The binder covered a patch of the Halobacterial output domain-containing protein made up of β-strands and their adjoining loops. Aliphatic side chains and a tryptophan gave this surface a hydrophobic character, with charged residues alongside them.

Target sequence: MTDSPSPSVSVSLSEPTNVSTVLDRAGIDYVTVHEQRLLAIYHTGIFNVTTEPVSVSNARMLEIECWEAPLPSRSDERSPQELLEDFAAVFDAGDES

The starting design was an 86-residue minibinder: SLRKLIIIAGKPLSPEEINHIFRQLMRAMRDVLEANGDRIEHTELDRVIRETVRRLAKKYGETITVIIPQLEGDVLRTIEVTFPPQ

Predicted complex (target, then binder):
């Protein structure tokens, strides 16, 4: 018997980053659920993003977990892990000056 | 735009129960966005959230309130939904 855990990745940011601002600029839908956590919809996948113990407004580290795989019609042949990596990369390129 | 999702229940819920509620709400919102090509009206989102909260209140046997403040242009609109466990 094999259980498949939800895919997750840790992202280290080179500078303190306002996660909400990055998502807003990338046009990614999200809601904040508390100071250290938000939930995002990316290519129909649903991702849980936490920044504990630091606020999402000033984060240096993110933990991103895929809660829902993309809908089959929108998977674009990427695995949930591949989409997770793509989402994580938003924080490196989206707002980078 | 700034968006928050607040859940208030009649009794303390476990972290697992809270995450399940968040997951169901996000799934509902995602499904509405996908069905409408990202051009949904506030009233359609409100309706979907109401139905989801009603179902969750019944499932957990508790009164559940969900509050989602959101901005539409310069106007703050709040979806606030409360359902008993019926």
């Amino acid at each position: 018997m094999t259980d498949s855990p939800s895919p997750s990745v840790s992202v280290s940011l080179s500078e303190p980053t306002n996660v909400s601002t990055v998502l807003d600029r990338a046009g990614i839908d999200y809601v904040t659920v508390h100071e250290q956590r938000l939930l995002a919809i990316y290519h129909t996948g649903i991702f849980n993003v936490t920044t504990e113990p630091v606020s999402v407004s000033n984060a240096r580290m993110l933990e991103i977990e895929c809660w829902e795989a993309p809908l089959p019609s929108r998977s674009d042949e990427r695995s949930p892990q591949e989409l997770l990596e793509d989402f994580a990369a938003v924080f490196d390129a989206g707002d980078e000056s | 735009s700034l968006r928050k999702l607040i859940i208030i229940a009649g009794k303390p819920l476990s972290p697992e129960e809270i995450n399940h509620i968040f997951r169901q709400l996000m799934r509902a919102m995602r499904d509405v966005l996908e069905a409408n090509g990202d051009r949904i009206e506030h009233t359609e989102l409100d309706r979907v959230i109401r139905e989801t909260v009603r179902r969750l209140a019944k499932k957990y046997g508790e009164t559940i309130t969900v509050i989602i403040p959101q901005l539409e242009g310069d106007v703050l609109r709040t979806i606030e939904v409360t359902f008993p466990p019926q």

Its first strand paired with the backbone of target Thr32, while its first helix lay across target Val31, Val33, Leu39, Ile41, Ile46 and Trp67. All complex structures were predicted, and effects on binding were computed from them rather than measured. Each round altered the running best, initially the starting design, and was compared with it.

## Round 1: F22V

F22V shortened a helix residue whose ring had touched target Val33, Arg37, Leu39 and Trp67. Predicted binding was essentially unchanged, and Phe22 was retained. Valine reached all of these but Arg37, while binder Leu5 lost touch with target Val33. A smaller hydrophobic side chain apparently sufficed here.

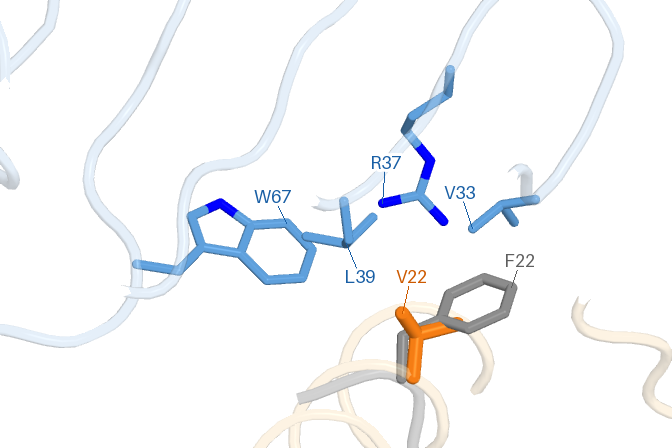
F22V beside target Val33, Arg37, Leu39 and Trp67, with the old side chain in gray, the new one in orange and target residues in blue. These views use one predicted model apiece and draw its polar contacts as dashes; the text follows the consensus of the predictions, so the two can differ.

## Round 2: L33K

L33K replaced a helix leucine that had rested against target Asp29. The modelled interaction got stronger, and the variant became the running best. Lys33 formed a salt bridge with Asp29, and binder Glu34 gained contact with target Thr44. A positive charge probably suited the carboxylate better than a purely nonpolar neighbour had.

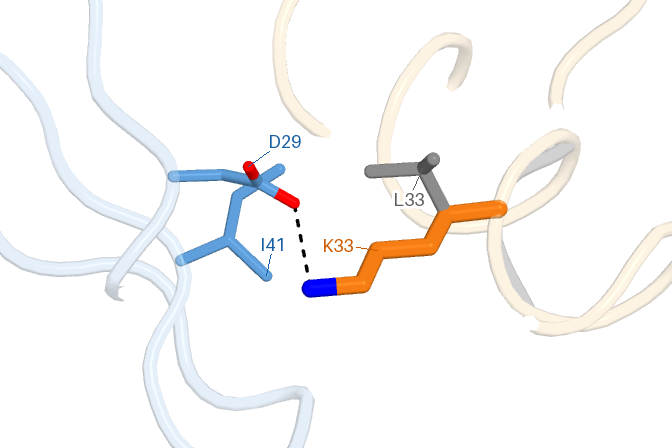
L33K with target Asp29 and Ile41.

## Round 3: L5T

In the binder's first strand, L5T altered a leucine that had touched target Val31 and Val33 and hydrogen-bonded, backbone to backbone, with target Thr32. The substitution was predicted to impair binding and was dropped. Thr5 touched only Thr32, and both it and binder Arg3 lost their backbone bonds to that residue. Binder Leu2 instead bonded to target Asp29 and Tyr30, suggesting that the strand shifted without its hydrophobic anchor.

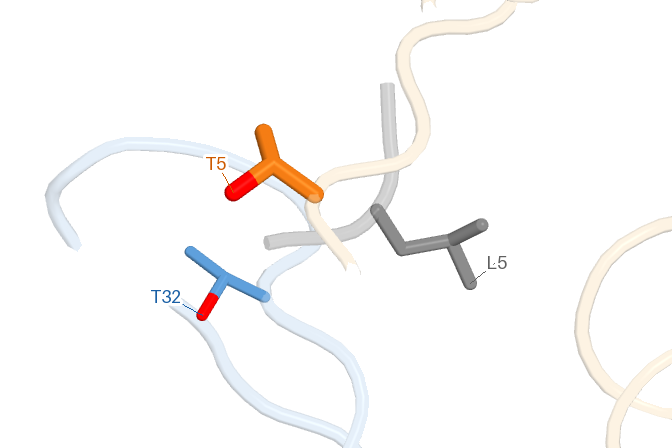
L5T with target Thr32, the old binder superimposed on the new pose.

## Round 4: L5I

L5I exchanged the same leucine, neighbour to target Val31, Thr32 and Val33, for its isomer. The variant ranked worse, so leucine stayed. Ile5 kept the Val31 contact but lost Val33 and the backbone bond to Thr32. Hydrophobicity alone was evidently insufficient, and branching next to the backbone may have hindered strand pairing at this site.

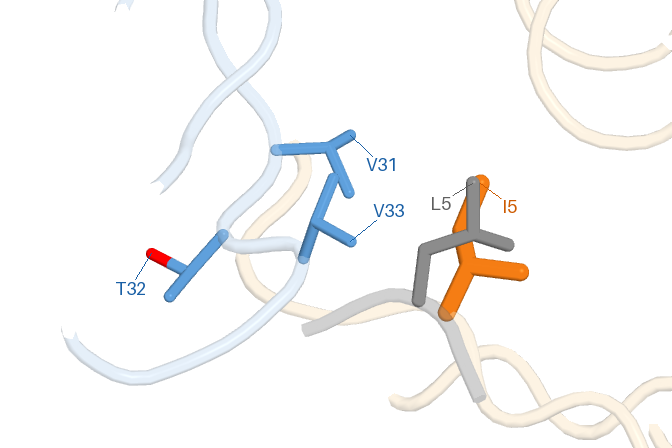
L5I with target Val31, Thr32 and Val33.

## Round 5: S1F

S1F placed an aromatic ring at the binder's N-terminus, where serine had made no lasting contact with the target. The modelled interaction weakened, and the substitution was set aside. Phe1 found no stable partner either, and binder Phe22 lost contact with target Arg37. The contacts did not clearly explain the result.

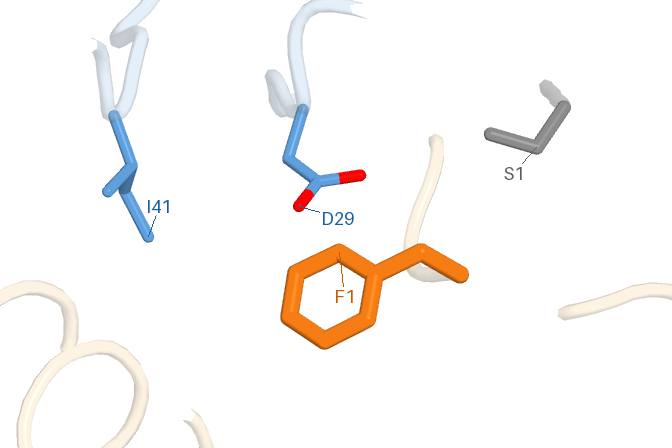
S1F with target Asp29 and Ile41, the old binder superimposed on the new pose.

## Round 6: R30M

R30M replaced a helix arginine that had lain against target Ile41, Thr44, Ile46 and Leu71, hydrogen-bonded to the Thr44 backbone and formed a salt bridge with target Glu68. It was predicted to diminish binding greatly and was not kept. Methionine still touched Ile41, Thr44 and Ile46 but lost Leu71 and the polar interactions, and binder Arg23 also lost its bridge to Glu68. The site seemed to need arginine's charged, hydrogen-bonding tip as well as its aliphatic stem.

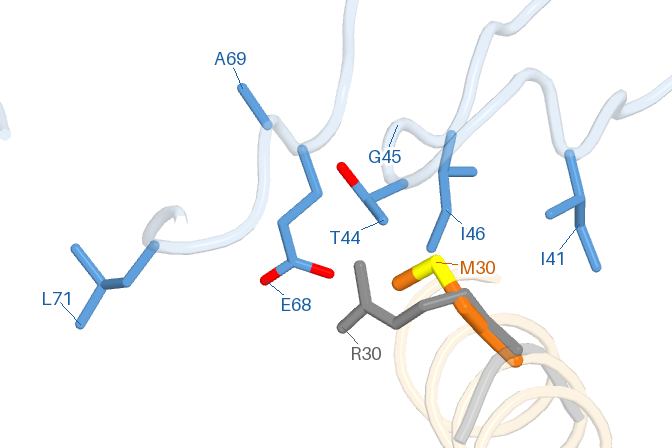
R30M among target Ile41, Thr44, Ile46, Glu68 and Leu71.

## Round 7: R30Y

R30Y put tyrosine in place of the same arginine, which had linked target Thr44 and Glu68 with the nearby hydrophobic residues. This variant ranked far worse and was discarded. No reliable binding arrangement was predicted, so new contacts could not be assigned. A rigid, neutral ring presumably could not reproduce arginine's reach and charge.

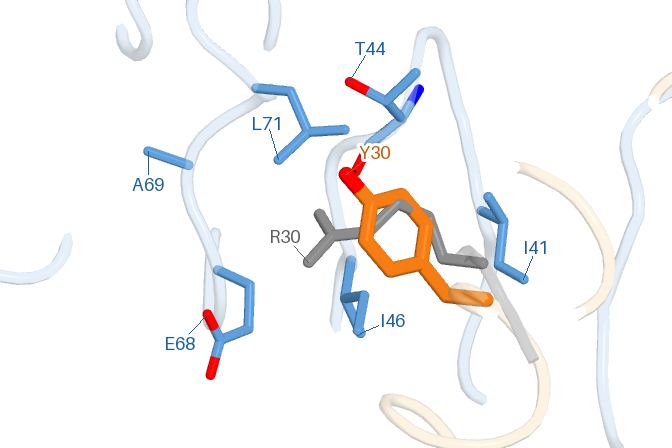
R30Y with target Ile41, Thr44, Ile46, Glu68 and Leu71.

## Round 8: L5V + M29F

L5V + M29F shortened the strand leucine beside target Val31, Thr32 and Val33 and enlarged a helix methionine that had grazed target Val31 and Ile41. The pair was predicted to impair binding, and neither was retained. Both new side chains touched Val31, but Val5 lacked the Val33 contact and the Thr32 backbone bond. The resemblance to L5I pointed to position 5, although the effect of M29F could not be separated.

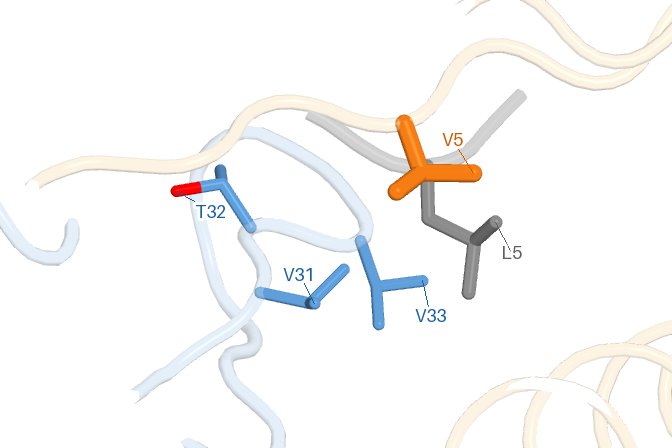
L5V with target Val31, Thr32 and Val33.

## Round 9: S1K + R23Y

S1K + R23Y changed the binder's unengaged terminal serine and a helix arginine that had lain against target Trp67 and Glu68, bonding to the backbone of the former and pairing with the charge of the latter. The modelled interaction got weaker, leaving the running best unchanged. Lys1 only brushed target Asp24 and Tyr30. Tyr23 touched target Ile46, Trp67 and Glu68 and hydrogen-bonded to Glu68, but the salt bridge and the Trp67 backbone bond were gone. These losses may have contributed, as may the broken bond between binder Leu5 and target Thr32.

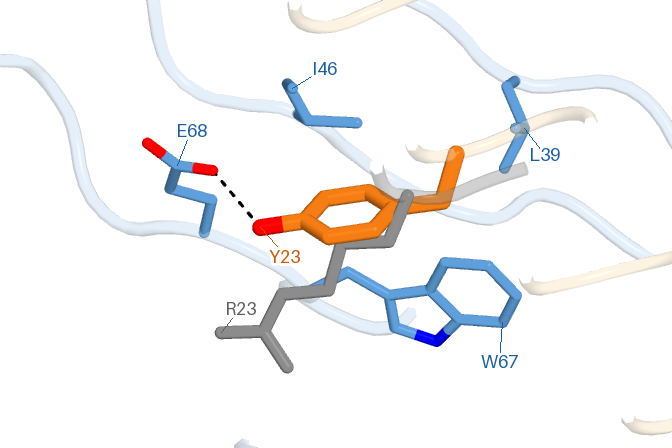
R23Y with target Leu39, Ile46, Trp67 and Glu68.

## Round 10: R23A + E34T

R23A + E34T removed charges from the binder helix, where Arg23 had engaged target Trp67 and Glu68, and Glu34 had touched target Thr44 and Leu71 and formed a salt bridge with target Arg74. Predicted binding diminished sharply, and both were dropped. The variant could not be placed on the target with confidence. Losing the arginine's interactions was a plausible cause, but neither substitution was tested alone.

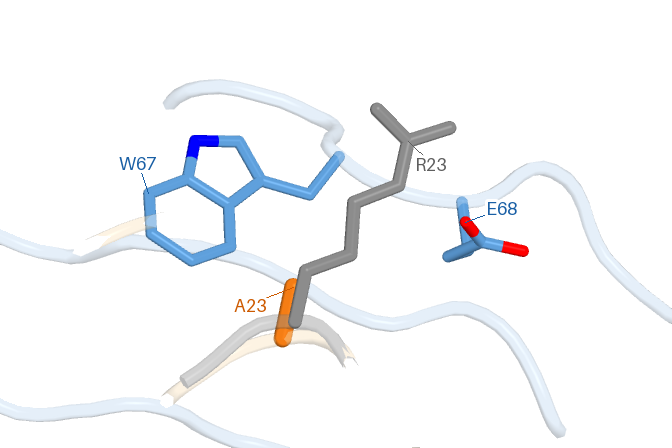
R23A with target Trp67 and Glu68, the variant superimposed on the earlier design's pose.

## Round 11: F22T + E62L

F22T + E62L replaced the ring that had contacted target Val33, Arg37, Leu39 and Trp67, along with a binder loop glutamate that had no regular target partner. The combination ranked worse and was not carried forward. Thr22 touched only Val33, Leu62 stayed off the target, and binder Arg3 lost its backbone bonds to target Thr32. Since the similarly sized valine had been tolerated, threonine's hydroxyl may have suited this hydrophobic patch poorly, though E62L could also have contributed.

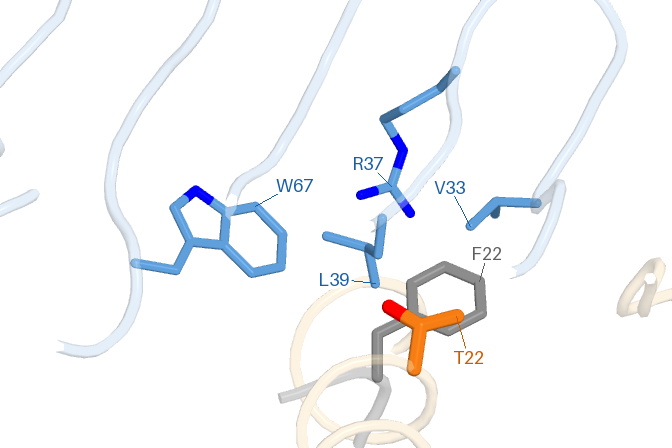
F22T with target Val33, Arg37, Leu39 and Trp67.

## Round 12: E62N

E62N exchanged that same loop glutamate, which lacked persistent target contacts, for a neutral amide. It was predicted to improve binding and joined L33K in the running best. Asn62 did not engage the target either, and no contacts changed elsewhere, so the interface offered no explanation for the gain.

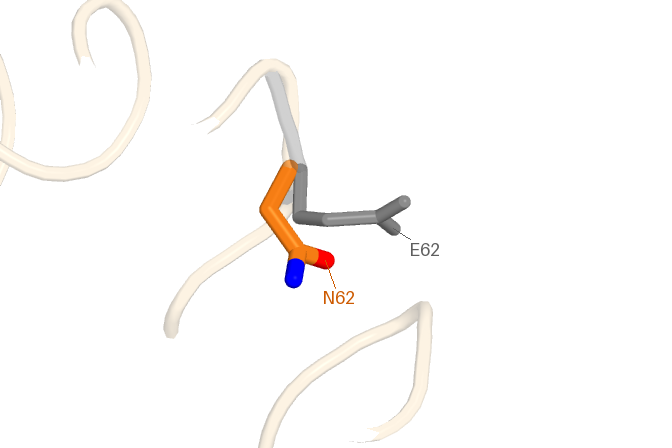
E62N, with no target residue near enough to be drawn.

## Round 13: I7L + D38G

I7L + D38G altered a strand residue and a loop residue of the binder, neither of which had consistently touched the target. The modelled interaction strengthened, and both were carried forward. Leu7 remained out of contact, and Gly38 only skimmed target Asp29. Elsewhere, binder Leu2 and Met29 met target Val31 and binder Ile40 met Asp29, while binder Glu34 lost target Leu71. Glycine's flexibility may have let the loop settle closer, but the gain could be assigned only to the pair.

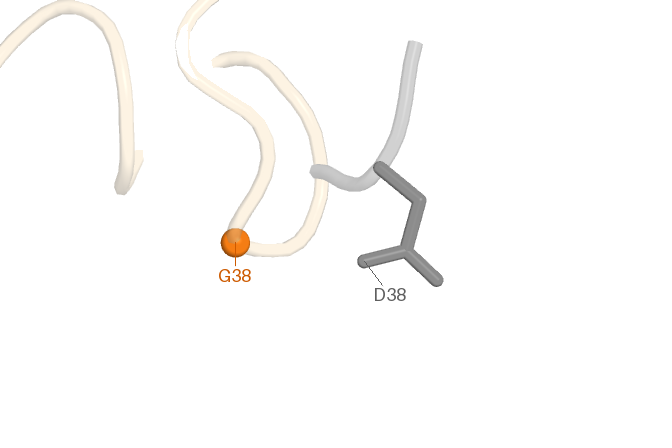
D38G, with the old binder superimposed on the new pose and no target residue near enough to be drawn.

## Round 14: F22L + P84V

F22L + P84V replaced the phenylalanine lying against target Val33, Arg37, Leu39 and Trp67, and a proline near the binder's C-terminus without lasting target contact. The ranking barely moved, and the running best stood. Leu22 kept all but the Arg37 contact, Val84 found no partner, and binder Glu34 lost its close packing with target Arg74. As with valine, an aliphatic side chain appeared adequate at position 22.

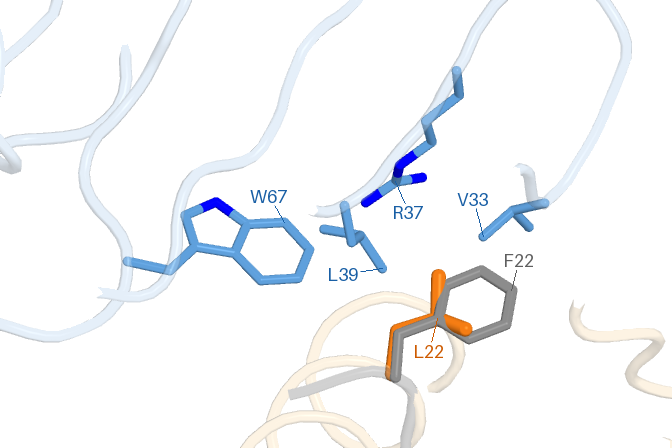
F22L with target Val33, Arg37, Leu39 and Trp67.

## Round 15: L5V + I40R

L5V + I40R changed the strand leucine, by then touching target Val31 and bonded to target Thr32, and the loop isoleucine resting on target Asp29. The pair was predicted to impair binding severely and was rejected. Arg40 formed a salt bridge with Asp29, but Val5 again lost the Thr32 backbone bond. Binder Leu2 also parted from Val31, and binder Phe22 from target Arg37 and Trp67. The new charge pair apparently could not offset this loosening, to which either substitution might have contributed.

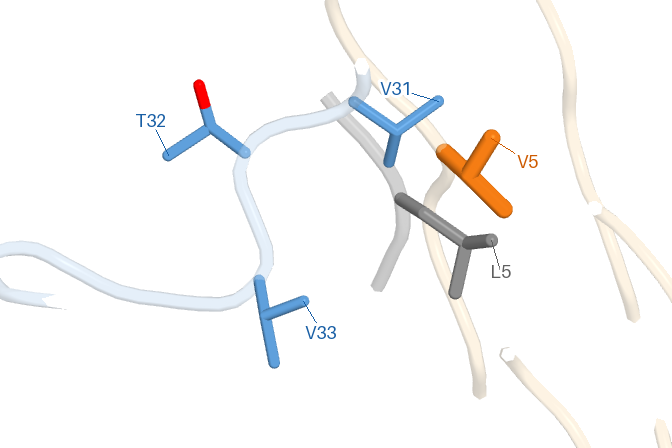
L5V beside target Val31, Thr32 and Val33.

## Round 16: F22I + E34V

F22I + E34V altered the binder helix, where Phe22 had touched target Val33, Arg37, Leu39 and Trp67, and Glu34 had touched target Thr44 and paired with target Arg74. Together they were predicted to boost binding, and both were kept. Ile22 retained Leu39 and Trp67, while Val34 gave up the salt bridge and only brushed target Thr44 and Leu71. Binder Met29 and Lys33 gained contact with target Ile41, and binder Arg3 replaced Leu2 against target Val31. The helix may have seated more snugly, although neither substitution could be credited alone.

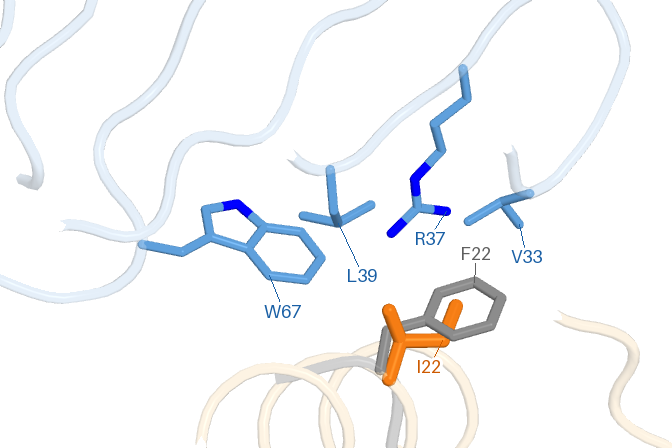
F22I with target Val33, Arg37, Leu39 and Trp67.

## What the predictions favored

The best design overall carried I7L + F22I + L33K + E34V + D38G + E62N. It ranked far better than the starting design, and its interface was predicted with confidence.

Final sequence: SLRKLILIAGKPLSPEEINHIIRQLMRAMRDVKVANGGRIEHTELDRVIRETVRRLAKKYGNTITVIIPQLEGDVLRTIEVTFPPQ

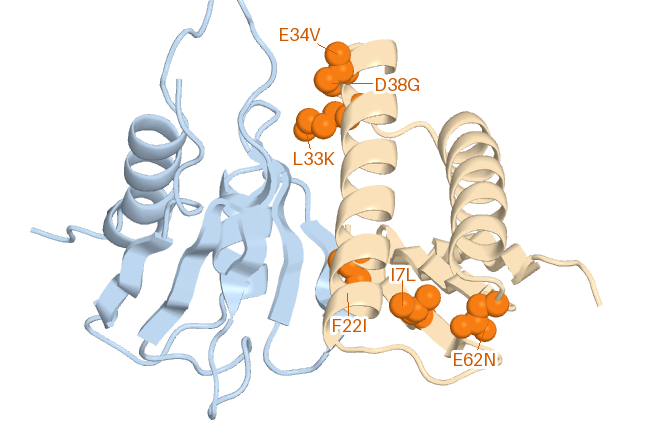
The whole final complex, with the target in pale blue, the binder in pale orange and side chains that differ from the start as orange spheres.

The predictions favored a binder strand paired with target Thr32 through the backbones of Arg3 and Leu5, with leucine preferred at position 5. Along the binder helix, they favored a hydrophobic residue at position 22, not necessarily aromatic, against target Leu39 and Trp67. They also favored arginines at positions 23 and 30, which combined packing, bonds to the target backbone and salt bridges to target Glu68, and a lysine at position 33 opposite target Asp29. Binder Met26 and Met29 covered target Val31 and Ile41, while binder Asn19 and Arg27 engaged target Arg37 and Glu68, respectively, although positions 19, 26 and 27 were never varied.

The models argued against β-branched residues at position 5, neutral replacements for Arg30 and phenylalanine at position 1. On the less direct evidence of paired substitutions, they also disfavored a small polar residue at position 22 and the removal of Arg23. The salt bridge to target Arg74 appeared dispensable, whereas every variant that lost backbone pairing with target Thr32 ranked worse.